Fitting a nanobody to the VapC45 PIN-like domain

The target is the VapC45 PIN-like domain-containing protein from Hyphomicrobiales.

Target sequence: MKIAFDENVPIAMVKVFQTFANERQLKRKIGAFEITSAMQYTPKPGDDDYVKKNDVPWIKRFAAAGGRVIISGDAEMRYVPHERLALIQAGMLVFFFDGKWSQWDFFRKCSLLIHHWPGIANRIKRGKAPAFWHVPLSWHEKAKLRKVSTDDPKKLKLERKAKSQHPARSSSLATKKGEPTAAREPTFFDLIAAPAKKR

Starting nanobody, with residues numbered in order along the chain: EVQLVESGGGVVQPGGSLRLSCVASRIDISRYSMAWYRQTPGNQRDWLATISKRGGANYADSVKGRFTVSRDNAKNTVYLQMNSLRPEDTALYYCRDDYFDYWGQGTLVTVSS

Every structure and every outcome described here is computed, not measured, so all statements about binding are predictions.

1. The starting design is the first baseline. In its CDR2, the binder's Arg54 forms salt bridges with the target's Asp55, Asp74 and Glu83 and packs against Glu76 and Val80. In CDR3, the binder's Tyr99 lies against the target's Glu7, Val9, Pro10, Ile11 and Met39, and shares a backbone-to-backbone hydrogen bond with Ile11. What happens with R54K/Y99D, which keeps the positive charge at 54 but puts an acid at 99? Prediction: the variant binds much worse, and the baseline stays as it was. The model no longer settles on a definite docked arrangement, so there are no new contacts to read. An acid is probably a poor fit beside Glu7 and the nonpolar Ile11 and Met39, but the two replacements are not separated here.

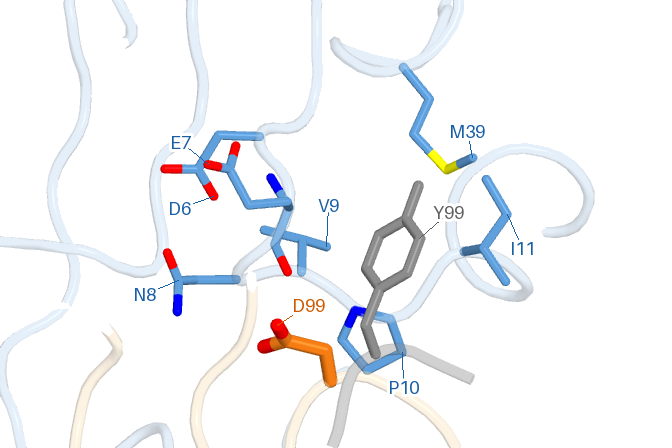
Y99D laid onto the earlier design's pose, with the old side chain gray, the new one orange and target residues including Glu7, Ile11 and Met39 blue. Dashes in these pictures mark polar contacts in a single prediction; the text counts only contacts that most of the models share.

2. The binder's Asn58, in CDR2, sits only loosely near the target's Gly99 and Ser102, while Asp98, in CDR3, makes a salt bridge with the target's Lys109. Can N58L/D98N, which gives up that salt bridge, be tolerated? Prediction: it is a better predicted binder, and both replacements join the baseline. Leu58 is no more engaged than Asn58 was, and Asn98 comes only loosely near Pro10 and Ser102. The binder shifts, however: Tyr37 now hydrogen-bonds to the backbone of Gln103, and Lys53 packs on Glu7. Arg96 also ends up near Lys109, a like-charge pairing that should not help. The contacts do not clearly explain the gain.

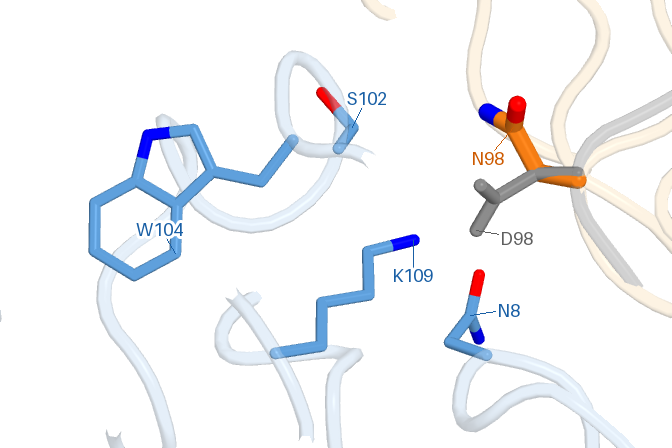
D98N, shown with the target's Asn8, Ser102, Trp104 and Lys109.

3. Would S52R/Y99S work on this baseline? The binder's Ser52, in CDR2, only just reaches the target's Glu76. Tyr99 packs on Glu7, Pro10, Ile11 and Met39, keeps its backbone bond with Ile11, and hydrogen-bonds to Ser37. Prediction: affinity decreases sharply, and the baseline is unchanged. Once more the model finds no definite placement, so neither new side chain has contacts to report. Serine is far smaller than tyrosine and cannot cover the same nonpolar surface, which may be part of the reason, though Arg52 arrived at the same time.

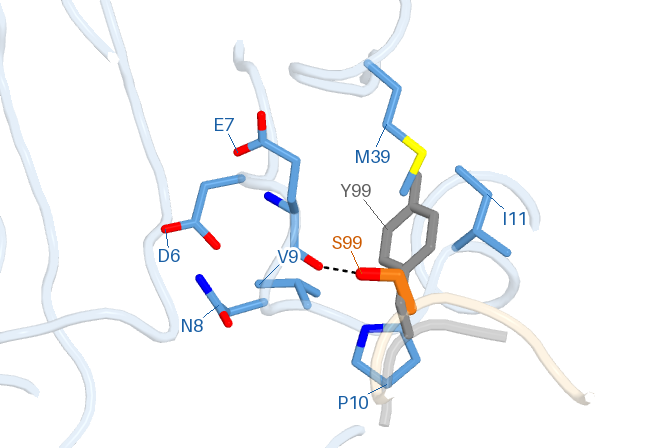
Y99S, shown with target residues including Glu7, Pro10, Ile11 and Met39.

4. The binder's Arg31, in CDR1, now packs on the target's Met39. Does R31Y, exchanging a charged chain for an aromatic one, suit that spot? Prediction: the modelled interaction gets stronger, and Tyr31 is carried forward. The new side chain still packs on Met39, adds Thr42, and hydrogen-bonds to the backbone of Pro43. A likely reason is that an aromatic ring suits a nonpolar methionine better than a charged group does.

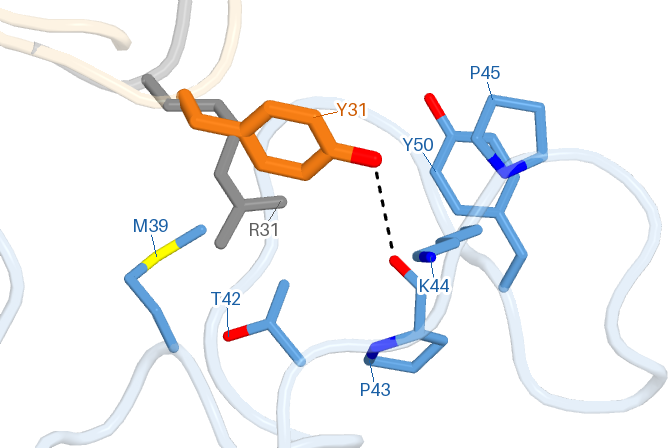
R31Y, shown with target residues including Met39, Thr42 and Pro43.

5. Next door in CDR1, the binder's Tyr32 packs on the target's Glu7 and Met39. In CDR2, Gly56 lies loosely near Glu76. Does Y32R/G56T improve on that? Prediction: the variant binds much worse, so neither replacement is kept. Thr56 does gain a hydrogen bond to Glu76, but Arg32 is left only loosely near Met39. The binder also shifts, and Tyr31 loses both its packing on Met39 and its bond to Pro43. Lost aromatic contact around Met39 plausibly outweighs the new bond, although the pair was tried only together.

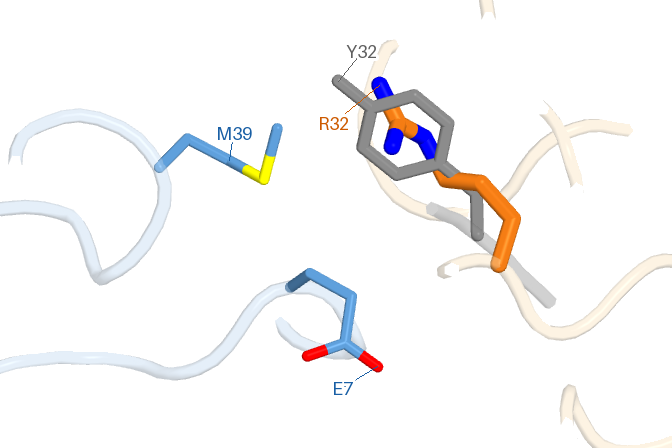
Y32R, shown with the target's Glu7 and Met39.

6. The binder's Ser33, in CDR1, hydrogen-bonds to the target's Asn8, and Asp101, in CDR3, only brushes Phe106. What do the larger side chains of S33Y/D101M do? Prediction: a large gain in affinity, and both enter the baseline. Tyr33 packs on Asn8 and Asp74 and hydrogen-bonds to Asp74, while Met101 packs on Pro10, Asp105 and Phe106. Elsewhere, Lys53 gains a salt bridge with Asp74, and Asn98 now hydrogen-bonds to Asn8 and to the backbone of Ser102. Greater size at both positions, plus the removal of an acid near Asp105, probably helps, but the shares cannot be divided.

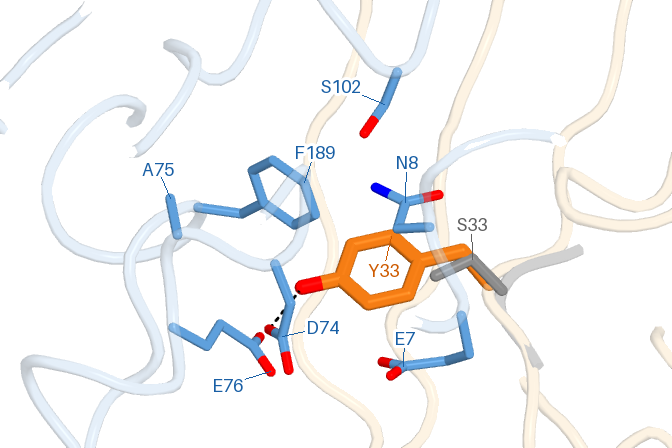
S33Y, shown with target residues including Glu7, Asn8, Asp74 and Glu76.

7. Is tyrosine needed at 99, or will another greasy side chain do? The variant is L58F/Y99I. Leu58 has no lasting contact with the target, whereas Tyr99 packs on Glu7, Ile11 and Met39, hydrogen-bonds to Ser37 and keeps its backbone bond with Ile11. Prediction: it is a poorer predicted binder, and the baseline holds. Ile99 keeps the packing and the backbone bond but loses Ser37, and Phe58 still finds no steady partner. The binder shifts: Tyr33 gains a hydrogen bond from its backbone to Asn8, but Tyr31 and Tyr32 come off Met39 and Lys53 comes off Glu7. Isoleucine's lack of an aromatic ring may matter, given those wider losses.

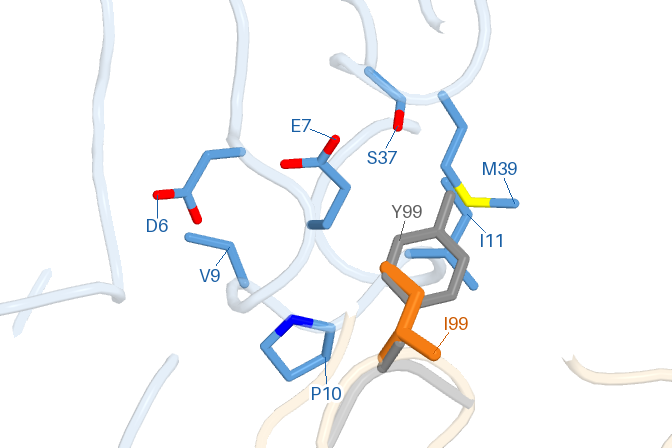
Y99I, shown with target residues including Glu7, Ile11, Ser37 and Met39.

8. The binder's Ser52 now hydrogen-bonds to the target's Glu76. Would S52R, alone this time, do better by offering that acid a positive charge? Prediction: the modelled interaction gets weaker, and Ser52 stays. Arg52 does form the salt bridge and packs on Glu76, and Tyr33 gains a backbone hydrogen bond to Asn8. But the binder shifts, costing Tyr32 its packing on Met39, Lys53 its packing on Glu7 and Asn98 its bond to Asn8. The bulkier side chain probably gains locally at the expense of its neighbors.

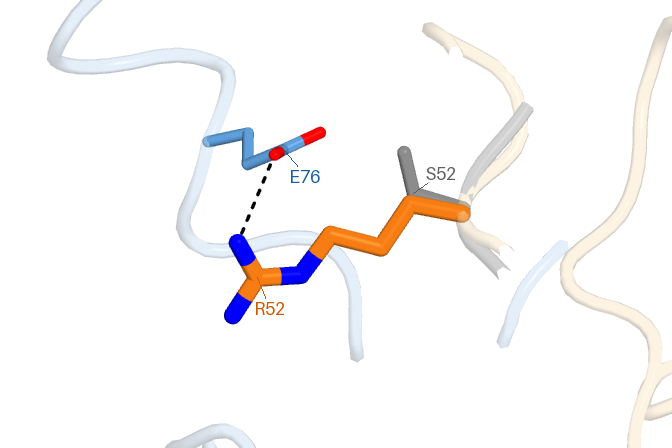
S52R, with the old binder laid onto the new pose, shown with the target's Glu76.

9. What if the same serine, still bonded to Glu76, becomes an acid, S52D? Prediction: a large loss in affinity, with no change to the baseline. Asp52 keeps no steady contact with the target, and the neighboring Arg54 loses its salt bridge with Glu76. Repulsion between two negative charges is the likely cause.

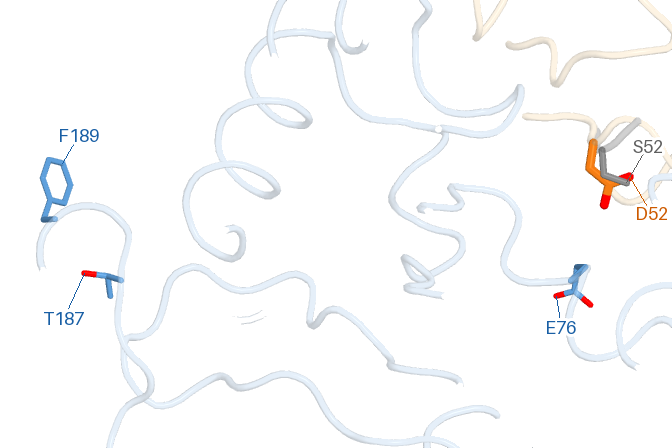
S52D, shown with the target's Glu76, Thr187 and Phe189.

10. How much does the positive charge at 54 matter? The variant is T50Q/R54V. Thr50, in CDR2, sits loosely by the target's Ser102, while Arg54 has salt bridges with Asp55, Asp74, Glu76 and Glu83 and packs on Glu76 and Val80. Prediction: it binds much worse, and the baseline remains. Val54 has only a loose approach to Glu76, and Gln50 only loose ones to Gly99, Ser102 and Gln103. The binder shifts, and Asn98 loses its bond to the Ser102 backbone. An uncharged valine cannot pair with four acids, a likely major factor, though Gln50 may contribute.

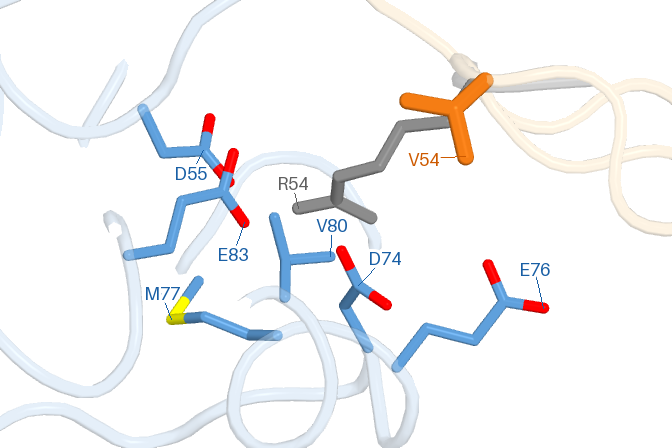
R54V, shown with target residues including Asp55, Asp74, Glu76 and Glu83.

11. At the tip of CDR3, the binder's Phe100 packs on the target's Ile11, and Met101 packs on Pro10, Asp105 and Phe106. What follows from F100D/M101F? Prediction: affinity decreases greatly, and both original residues stay. Phe101 keeps all of Met101's contacts and adds Lys109, but Asp100 is only loosely near Ile11. Tyr33 gains a backbone hydrogen bond to Asn8, whereas Tyr31 loses Met39, Lys53 loses its packing on Glu7, and Arg96 loses its bond to the Trp104 backbone. A charged acid suits nonpolar Ile11 poorly, which may explain much of this, but the variant does not isolate it.

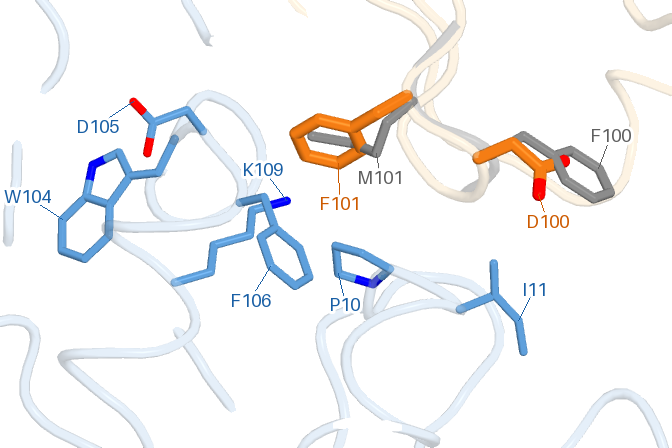
F100D/M101F, with the old binder laid onto the new pose, shown with target residues including Pro10, Ile11, Phe106 and Lys109.

12. The binder's Asn98 hydrogen-bonds to the target's Asn8 and to the backbone of Ser102. Does N98D, which restores the starting residue near Lys109, help now? Prediction: the variant is a much poorer binder, and Asn98 stays. Asp98 lies loosely among Asn8, Val9, Pro10, Ser102 and Lys109, without either hydrogen bond. Thr50 picks up a bond to Ser102, but Lys53 loses its packing on Glu7. Losing two hydrogen bonds without regaining the Lys109 salt bridge is the probable reason.

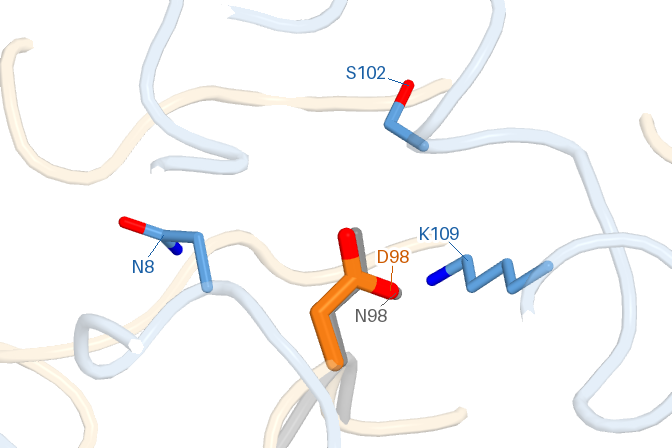
N98D, shown with the target's Asn8, Ser102 and Lys109.

13. The binder's Tyr33 packs on the target's Asn8 and Asp74 and hydrogen-bonds to Asp74. Could Y33R use that acid better? Prediction: it binds worse, and tyrosine is retained. Arg33 forms a salt bridge with Asp74 and a hydrogen bond to Asn8. As the binder shifts, though, Lys53 loses its own salt bridge with Asp74, and Asn98 loses its bond to Asn8. The arginine seems to replace existing partners rather than add to them.

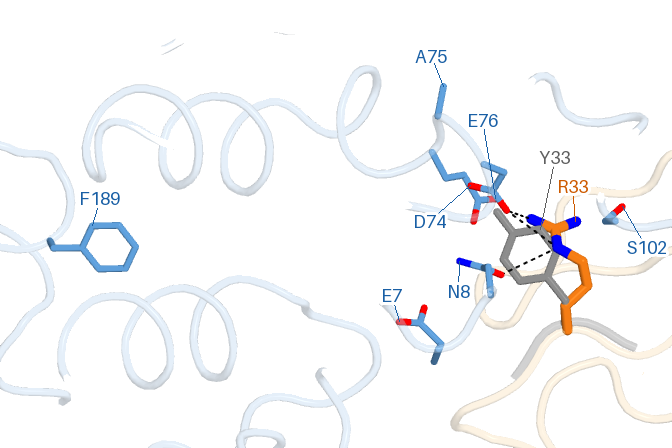
Y33R, shown with target residues including Glu7, Asn8, Asp74 and Glu76.

14. Gly56 of the binder is only loosely near the target's Glu76. Does G56N, with a polar side chain in reach of that acid, add anything? Prediction: affinity stays about the same, so glycine is kept. Asn56 packs on Glu76 and hydrogen-bonds to it, while the binder shifts somewhat. The contacts do not show what cancels this apparent local gain.

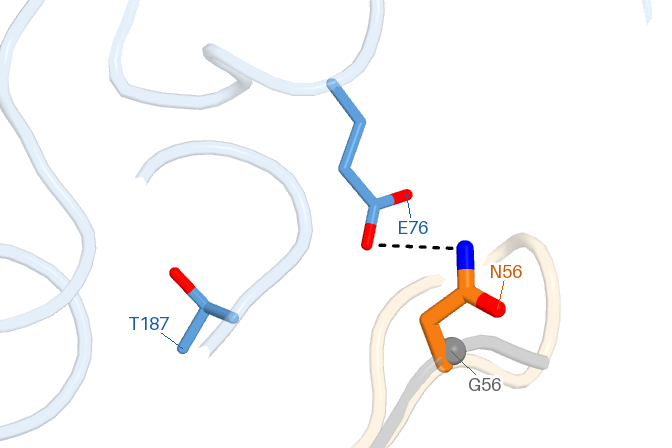
G56N, shown with the target's Glu76 and Thr187.

15. The pair L58Y/Y99F asks two things: can position 58 be put to work, and does Tyr99 need its hydroxyl? Leu58 has no steady contact, while Tyr99 packs on the target's Glu7, Ile11 and Met39, hydrogen-bonds to Ser37 and keeps its backbone bond with Ile11. Prediction: binding is essentially unchanged, and the baseline stands. Tyr58 hydrogen-bonds to Glu76 and packs on Leu173. Phe99 keeps the packing and the backbone bond but, lacking the hydroxyl, loses Ser37. A gain at 58 may offset a loss at 99, or both may be small.

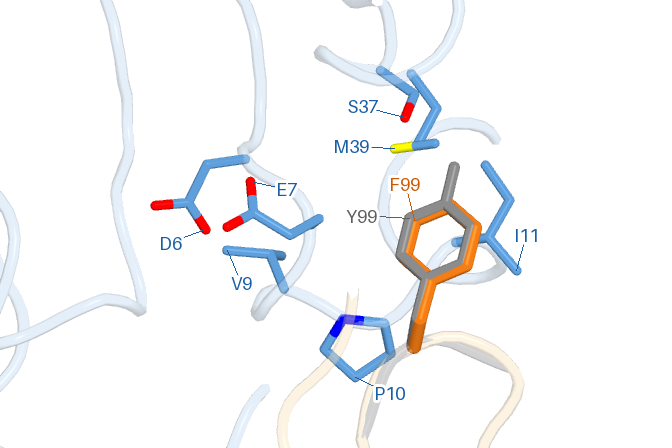
Y99F, with the old binder laid onto the new pose, shown with target residues including Glu7, Ile11, Ser37 and Met39.

The best predicted design is therefore the baseline set by S33Y/D101M, carrying R31Y, S33Y, N58L, D98N and D101M. It is predicted to bind far better than the start.

Final design: EVQLVESGGGVVQPGGSLRLSCVASRIDISYYYMAWYRQTPGNQRDWLATISKRGGALYADSVKGRFTVSRDNAKNTVYLQMNSLRPEDTALYYCRDNYFMYWGQGTLVTVSS

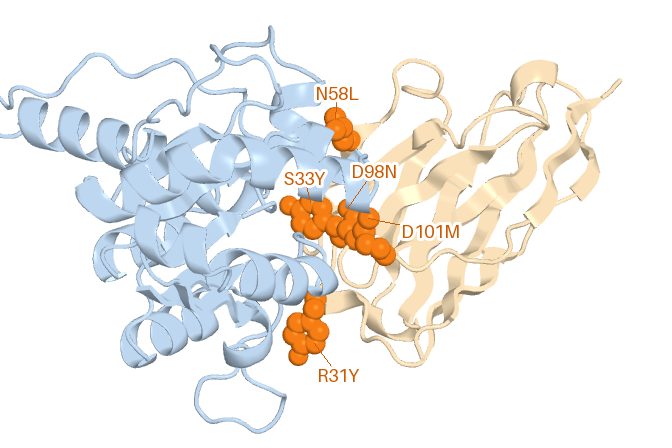
The whole final complex, with the target pale blue, the binder pale orange and the side chains that differ from the start as orange spheres.

What this target wants from a binder

The predictions favor an aromatic CDR1 facing the target's Glu7, Asn8, Met39 and Asp74. Tyrosine beats arginine at 31 and at 33, each tested alone, and Tyr32 also looks worth keeping, though it was tested only in a pair. In CDR2, the acids Asp55, Asp74, Glu76 and Glu83 call for positive charge, which Arg54 and Lys53 supply. Position 52 prefers a small, neutral serine: aspartate is much worse there, and even arginine, despite its salt bridge, is worse. Positions 56 and 58 seem more forgiving, and new contacts there bring no clear gain.

In CDR3, asparagine at 98 is clearly favored over aspartate in the improved design. Position 99 appears to want a large aromatic side chain against Ile11 and Met39. Phenylalanine holds up in a pair, isoleucine looks weaker, and serine and aspartate come with severe losses, all in paired tests. Phe100 and Met101 seem to suit the nonpolar surface of Ile11, Pro10 and Phe106, though their separate shares are unresolved. The main things to avoid are acids near Glu7 or Glu76, charge against Ile11 or Met39, and any new salt bridge that displaces contacts already in place.